# Minibinder designs against MraZ

The target was the transcriptional regulator MraZ from Clostridia.

Target sequence: MARYTHTVDNKGRVIVPAKLREQLDGVLIVTQGIDKGFLAAYTPEEFEVIKDQILNHSSTGYEIRKLKREVLGSSTVCEFDGQGRISVPAFLWKHISVDPGEEVCFIHVFDKIEICAQSFYDKLQEEETPLSEMDLSRYEIRGL

Starting binder sequence: SRDERQFRELERLAREIAEEARKNGLDPDEFARAMSRARNAEEAAEAVRKFHRQFRHQLKDRKLRRLMQRALVVEHDVDLEAFRRRNQ

All structures and outcomes here are computed predictions, and binding was never measured.

## Helix 1 and the helix 3–helix 4 face

The first design changed the binder's phenylalanine 7 to leucine and performed about as well in silico as the starting sequence, which remained the incumbent. Neither side chain at this helix 1 position made lasting contact with the target.

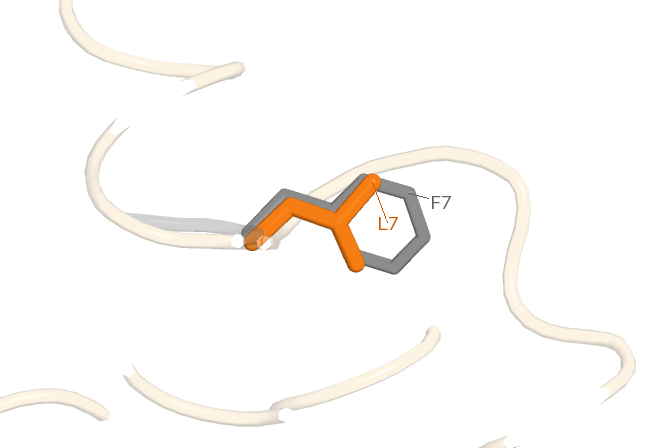
Phenylalanine 7 to leucine, with the old side chain gray and the new one orange; target residues, blue in close-ups, are too distant to appear. These views use one predicted model apiece and draw its polar contacts as dashes; the discussion ignores those that don't recur across predictions.

Changing histidine 52 to isoleucine, histidine 76 to methionine and leucine 80 to arginine gave a far poorer predicted binder. His52 in helix 3 had rested against the target's Glu48, and Leu80 in helix 4 against its Gly73. His76 had packed against target Ile29, Phe47 and Val77 while hydrogen bonding to Lys51 and Ser75, a dual role that methionine is poorly equipped for. No reliable pose emerged, so the cause stayed uncertain.

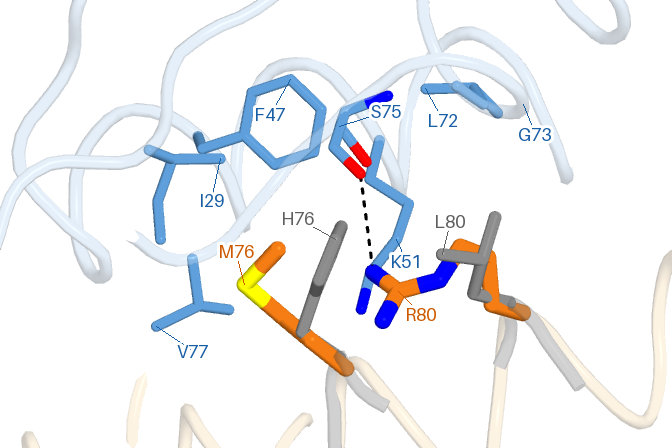
Histidine 76 to methionine and leucine 80 to arginine, with target Ile29, Phe47, Lys51, Gly73, Ser75 and Val77.

A design combining arginine 53 to serine, leucine 80 to threonine and phenylalanine 83 to glutamate underperformed badly in silico. Arg53 had formed a salt bridge with target Asp52, which serine hardly reached. Thr80 and Glu83 made no lasting contacts, where their predecessors had covered target Lys68, Arg69 and Gly73. Smaller, more polar side chains probably left too much surface uncovered.

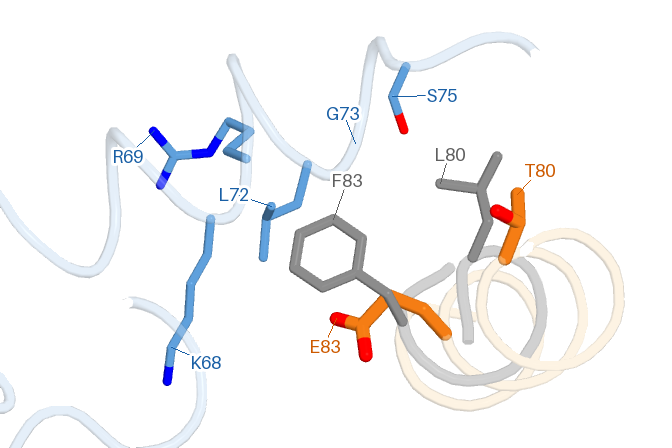
Phenylalanine 83 to glutamate and leucine 80 to threonine, near target Lys68, Arg69, Leu72, Gly73 and Ser75.

Histidine 52 to phenylalanine, arginine 65 to lysine and leucine 80 to glutamine together made a better predicted binder, which became the incumbent. Phe52 lay against target Glu45 as well as Glu48. Gln80 hydrogen bonded to the target backbone at Leu72, Gly73 and Ser75, something leucine's side chain cannot do. Position 65 only grazed target Glu45 before and after. The first and third replacements were thus the likelier contributors, though neither was tested alone.

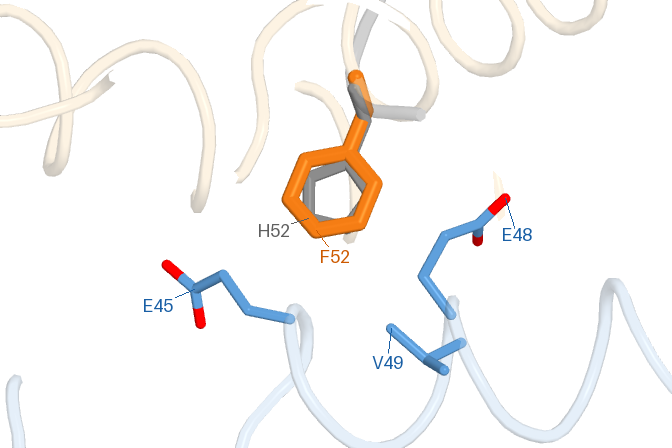
Histidine 52 to phenylalanine, beside target Glu45, Glu48 and Val49.

## Along helix 4

The next design carried leucine 72 to threonine, glutamate 75 to arginine and aspartate 77 to asparagine, and was a much poorer predicted binder than the incumbent. Binder Leu72 had packed against target Pro44, Glu45 and Glu48, a patch that the shorter threonine might not span. Glu75 had sat near the like-charged target Glu48, and Asp77 had only brushed target Val77. Without a dependable pose, the effects could not be separated.

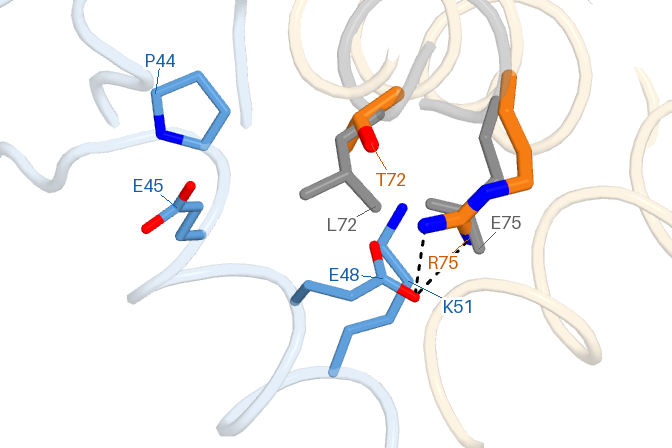
Leucine 72 to threonine and glutamate 75 to arginine, with target Pro44, Glu45, Glu48 and Lys51.

With lysine 65 to isoleucine, glutamine 80 to serine and phenylalanine 83 to isoleucine, the binder underperformed by a wide margin in silico. Ser80 lost glutamine's backbone hydrogen bonds, presumably for lack of reach. Ile83 leaned on target Leu72 instead of Gly73, while position 65 remained marginal.

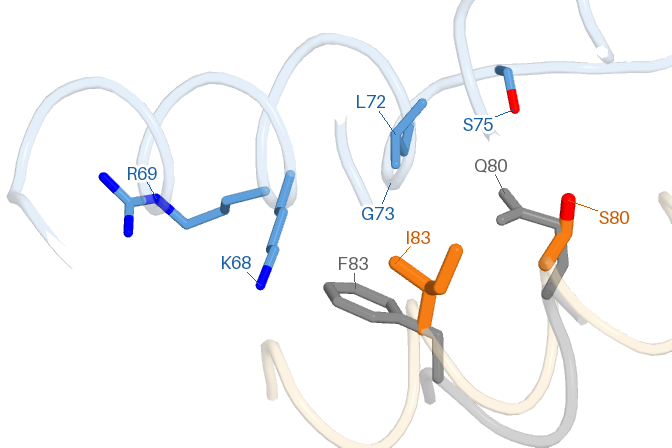
Phenylalanine 83 to isoleucine and glutamine 80 to serine, near target Lys68, Arg69, Leu72, Gly73 and Ser75.

Replacing leucine 72 with glycine and phenylalanine 83 with leucine also produced a far poorer predicted binder, and the model could not place it with confidence. Glycine offers no side chain to cover the target's Pro44 patch and tends to destabilize helices. Position 83 simultaneously lost the ring that had rested on target Gly73.

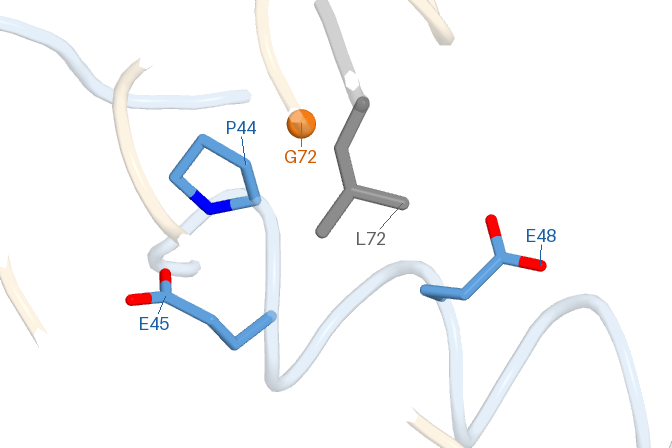
Leucine 72 to glycine, facing target Pro44, Glu45 and Glu48.

Arginine 49 to phenylalanine, glutamine 69 to leucine and aspartate 77 to arginine gave a design that underperformed the incumbent in silico. In helix 3, Phe49 traded a salt bridge with target Glu48 for packing against Glu48 and Asp52. Leu69 kept target Pro44 and reached Asp25, but left Val27 and Glu45. Arg77 gained a salt bridge with target Glu79, yet binder Val73 came away from target Pro44 and Val77. The new contacts apparently did not offset the losses.

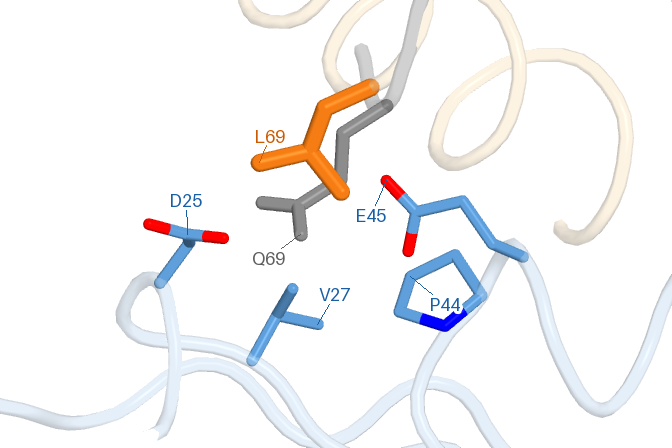
Glutamine 69 to leucine, with target Asp25, Val27, Pro44 and Glu45.

A much poorer predicted binder resulted from phenylalanine 52 to tyrosine, glutamine 69 to lysine and leucine 72 to tyrosine. All three original residues had packed against target Glu45, and Gln69 and Leu72 also against Pro44. Larger side chains may have crowded this shared patch, but the pose was too uncertain to tell.

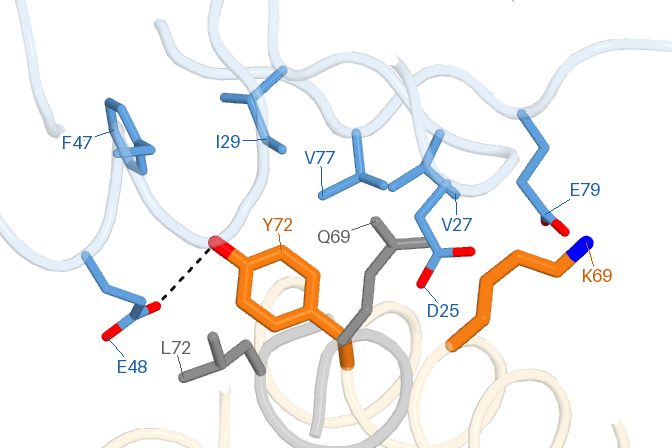
Leucine 72 to tyrosine and glutamine 69 to lysine, with target Asp25, Val27, Ile29, Phe47, Glu48, Val77 and Glu79.

On its own, histidine 76 to tyrosine made a poorer predicted binder. Tyrosine kept the packing against target Ile29, Phe47 and Val77 and the hydrogen bond to Ser75, adding another to that residue's backbone, but lost touch with Thr76. These small differences did not clearly explain the result; the site may simply fit the smaller ring better.

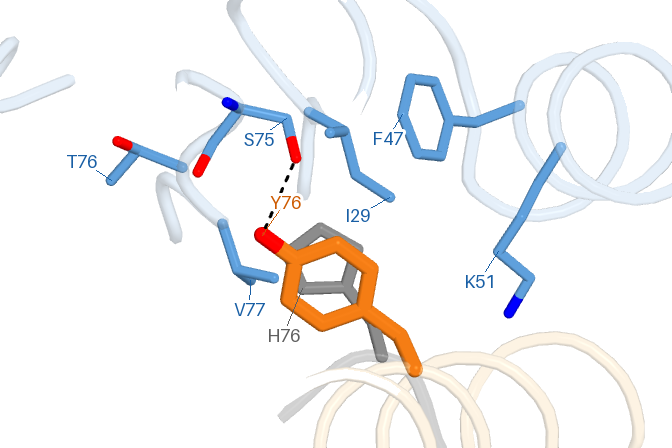
Histidine 76 to tyrosine, among target Ile29, Phe47, Lys51, Ser75, Thr76 and Val77.

## Around the target's acidic helix

The single replacement of arginine 53 to methionine outperformed the incumbent in silico and was carried forward. A salt bridge with target Asp52 gave way to packing against the same residue. Exposed salt bridges often contribute little because water competes for both charges, so a long, uncharged side chain may have covered this spot at lower cost.

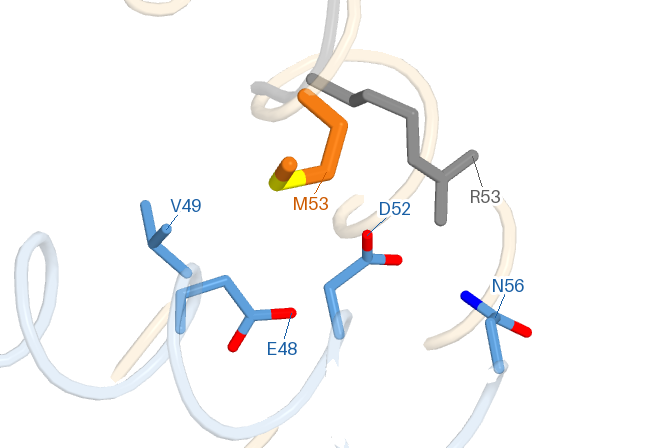
Arginine 53 to methionine, beside target Glu48, Val49, Asp52 and Asn56.

Arginine 49 to leucine, glutamate 75 to aspartate and histidine 76 to tyrosine yielded a far poorer predicted binder with no trustworthy pose. In the incumbent, Arg49 had paired with target Glu48, and Glu75 with target Lys51. Leucine cannot form the first pair, aspartate may have been too short for the second, and Tyr76 had already been unfavorable alone.

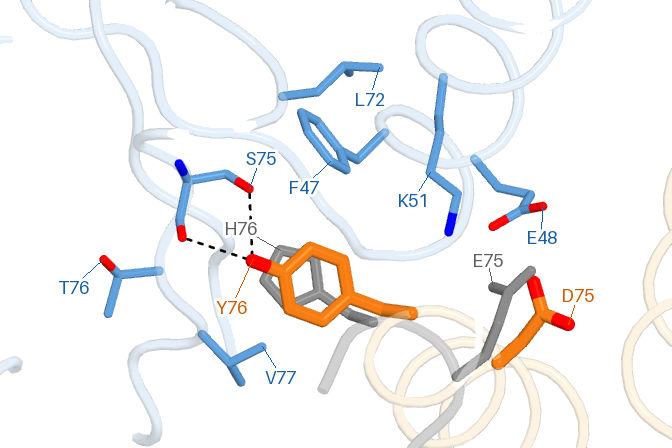
Histidine 76 to tyrosine and glutamate 75 to aspartate, with target Phe47, Glu48, Lys51, Leu72, Ser75, Thr76 and Val77.

Glutamine 69 to valine with glutamate 75 to lysine gave a better predicted binder and a new incumbent. Lys75 packed against target Glu48 and formed a salt bridge where there had been repulsion, although it now sat near the like-charged Lys51. Val69 touched target Asp25 in place of Val27, Pro44 and Glu45. Meanwhile, binder Arg49 switched from Glu48 to Asp52, Phe52 reached target Val49, and Val73 reached target Val27. Better charge pairing plausibly helped, but neither replacement was isolated, and arginine at 75 had been part of a much poorer design.

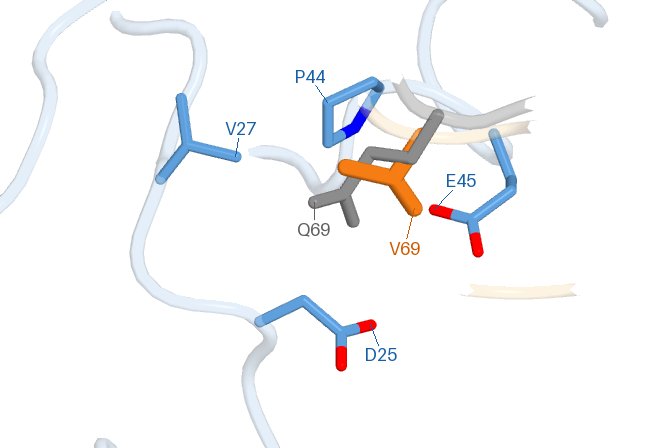
Glutamine 69 to valine, with target Asp25, Val27, Pro44 and Glu45.

## Helix 4 and its neighbors in helix 3

A design with arginine 66 to aspartate and glutamine 80 to lysine underperformed heavily in silico. Position 66 made no lasting target contact either way. Lys80 bonded to the backbone of target Ser75 rather than Leu72 and Gly73, and the binder shifted: Arg49 lost its bridge to target Asp52, and Phe52 slid from Glu48 and Val49 to Pro44. This suggested that Gln80 helped hold the binder in register, though an indirect effect of Asp66 remained possible.

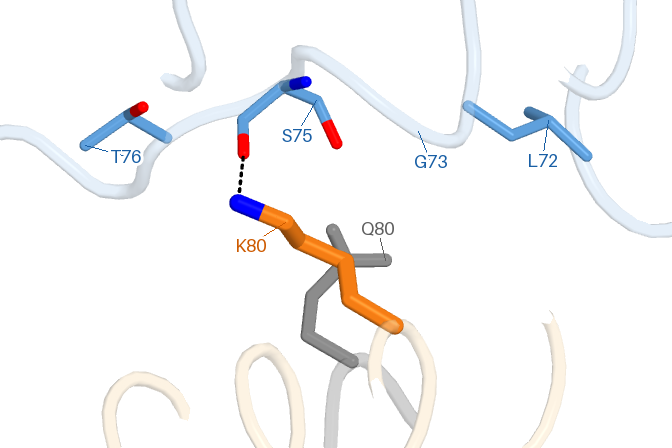
Glutamine 80 to lysine, beside target Leu72, Gly73, Ser75 and Thr76.

Arginine 66 to tyrosine plus phenylalanine 83 to tyrosine left predicted binding about unchanged, and the incumbent stayed. Tyr66 made no lasting contact, and Tyr83 only skimmed target Lys68 instead of resting on Gly73. Salt bridges appeared from binder Lys65 to target Asp25 and Glu45, and from Arg70 to target Glu79, without a net benefit.

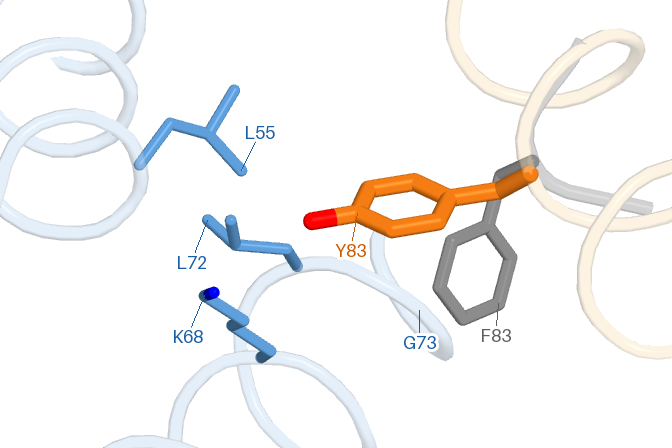
Phenylalanine 83 to tyrosine, in the design that also changed position 66, with target Leu55, Lys68, Leu72 and Gly73.

Phenylalanine 83 to tyrosine alone likewise matched the incumbent in silico and was not kept. The ring only lightly touched target Arg69 and Gly73, so close packing there seemed dispensable with tyrosine, and the hydroxyl brought no evident gain.

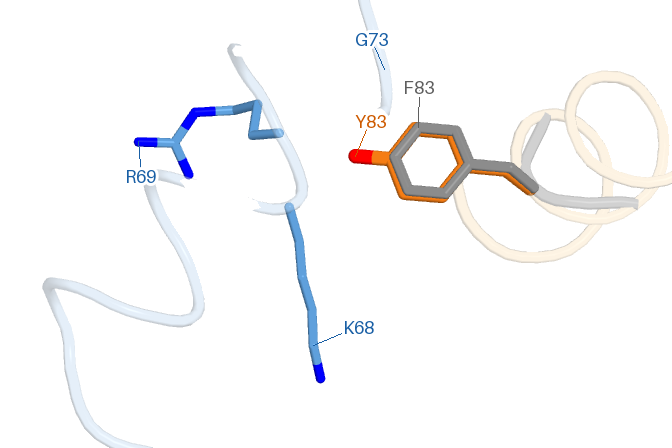
Phenylalanine 83 to tyrosine alone, near target Lys68, Arg69 and Gly73.

Changing arginine 49 to glutamine and lysine 75 to tryptophan made a far poorer predicted binder. Gln49 hydrogen bonded to target Glu48 and Asp52, while Trp75 bonded to Glu48 and packed against it and Lys51. Both salt bridges were gone, however, as was Gln80's bond to the target's Gly73 backbone. Neutral contacts seemed a weak substitute for positive charge beside these acids.

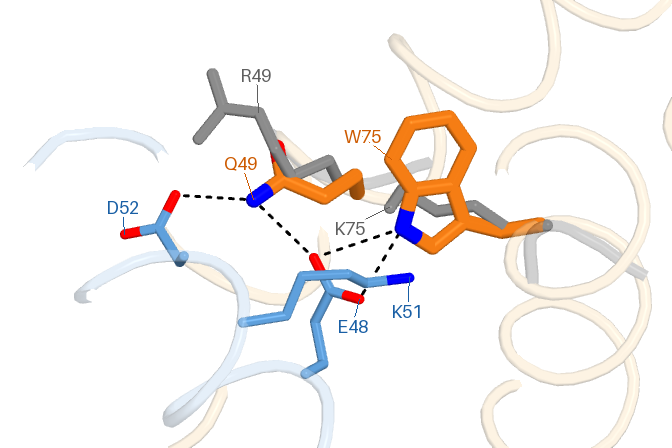
Lysine 75 to tryptophan and arginine 49 to glutamine, with target Glu48, Lys51 and Asp52.

Arginine 49 to lysine, leucine 72 to methionine and phenylalanine 83 to methionine together underperformed in silico. Lys49 preserved the bridge to target Asp52, but Met72 held only Glu48, losing Pro44 and Glu45, and Met83 moved from target Gly73 to Leu72. The thinner packing at binder position 72 was a plausible cause.

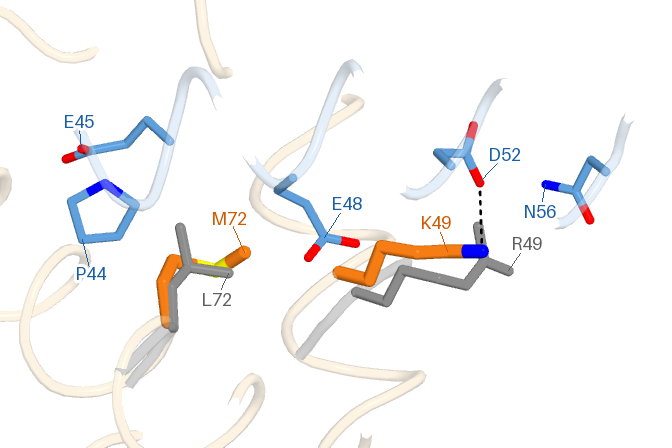
Leucine 72 to methionine and arginine 49 to lysine, with target Pro44, Glu45, Glu48, Asp52 and Asn56.

## The interface as a whole

The best design carried Phe52, Met53, Lys65, Val69, Lys75 and Gln80. It was a far better predicted binder than the starting sequence, with a confidently modelled interface.

Final binder sequence: SRDERQFRELERLAREIAEEARKNGLDPDEFARAMSRARNAEEAAEAVRKFFMQFRHQLKDRKLKRLMVRALVVKHDVDQEAFRRRNQ

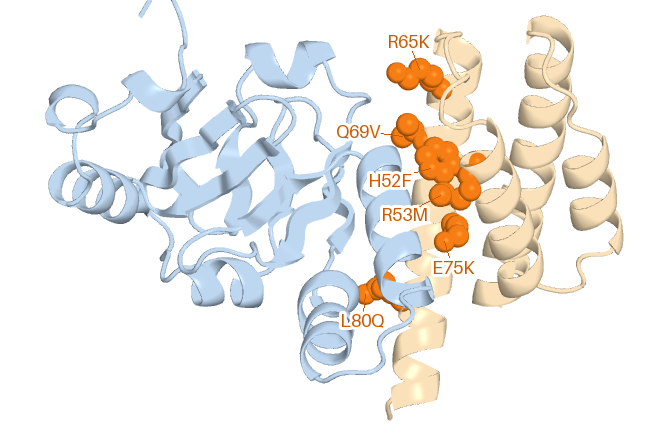
The final complex, with the target pale blue, the binder pale orange and side chains that differ from the start as orange spheres.

The predictions favored a binder that combined packing and positive charge against the target's acidic helix. Binder Leu72 covered target Pro44, Glu45 and Glu48, with Phe52 alongside reaching Val49. Arg49 and Lys75 paired with target Asp52 and Glu48, while Asp79 paired with Lys51. Position 53 did better as methionine than arginine, so not every acid needed another opposing charge.

Against the target's strands, the predictions favored valines at 69 and 73 and, at 76, a histidine that could pack on Ile29, Phe47 and Val77 while bonding to Ser75. Position 80 suited glutamine, whose amide reached the target backbone at Leu72 and Gly73, and position 83 accepted either phenylalanine or tyrosine.

Tyrosine at 76 was unfavorable by itself. The other things to avoid were inferred from combined replacements: exchanging Leu72 or Gln80, removing the positive charges at 49 and 75, and putting a nonaromatic side chain at 83.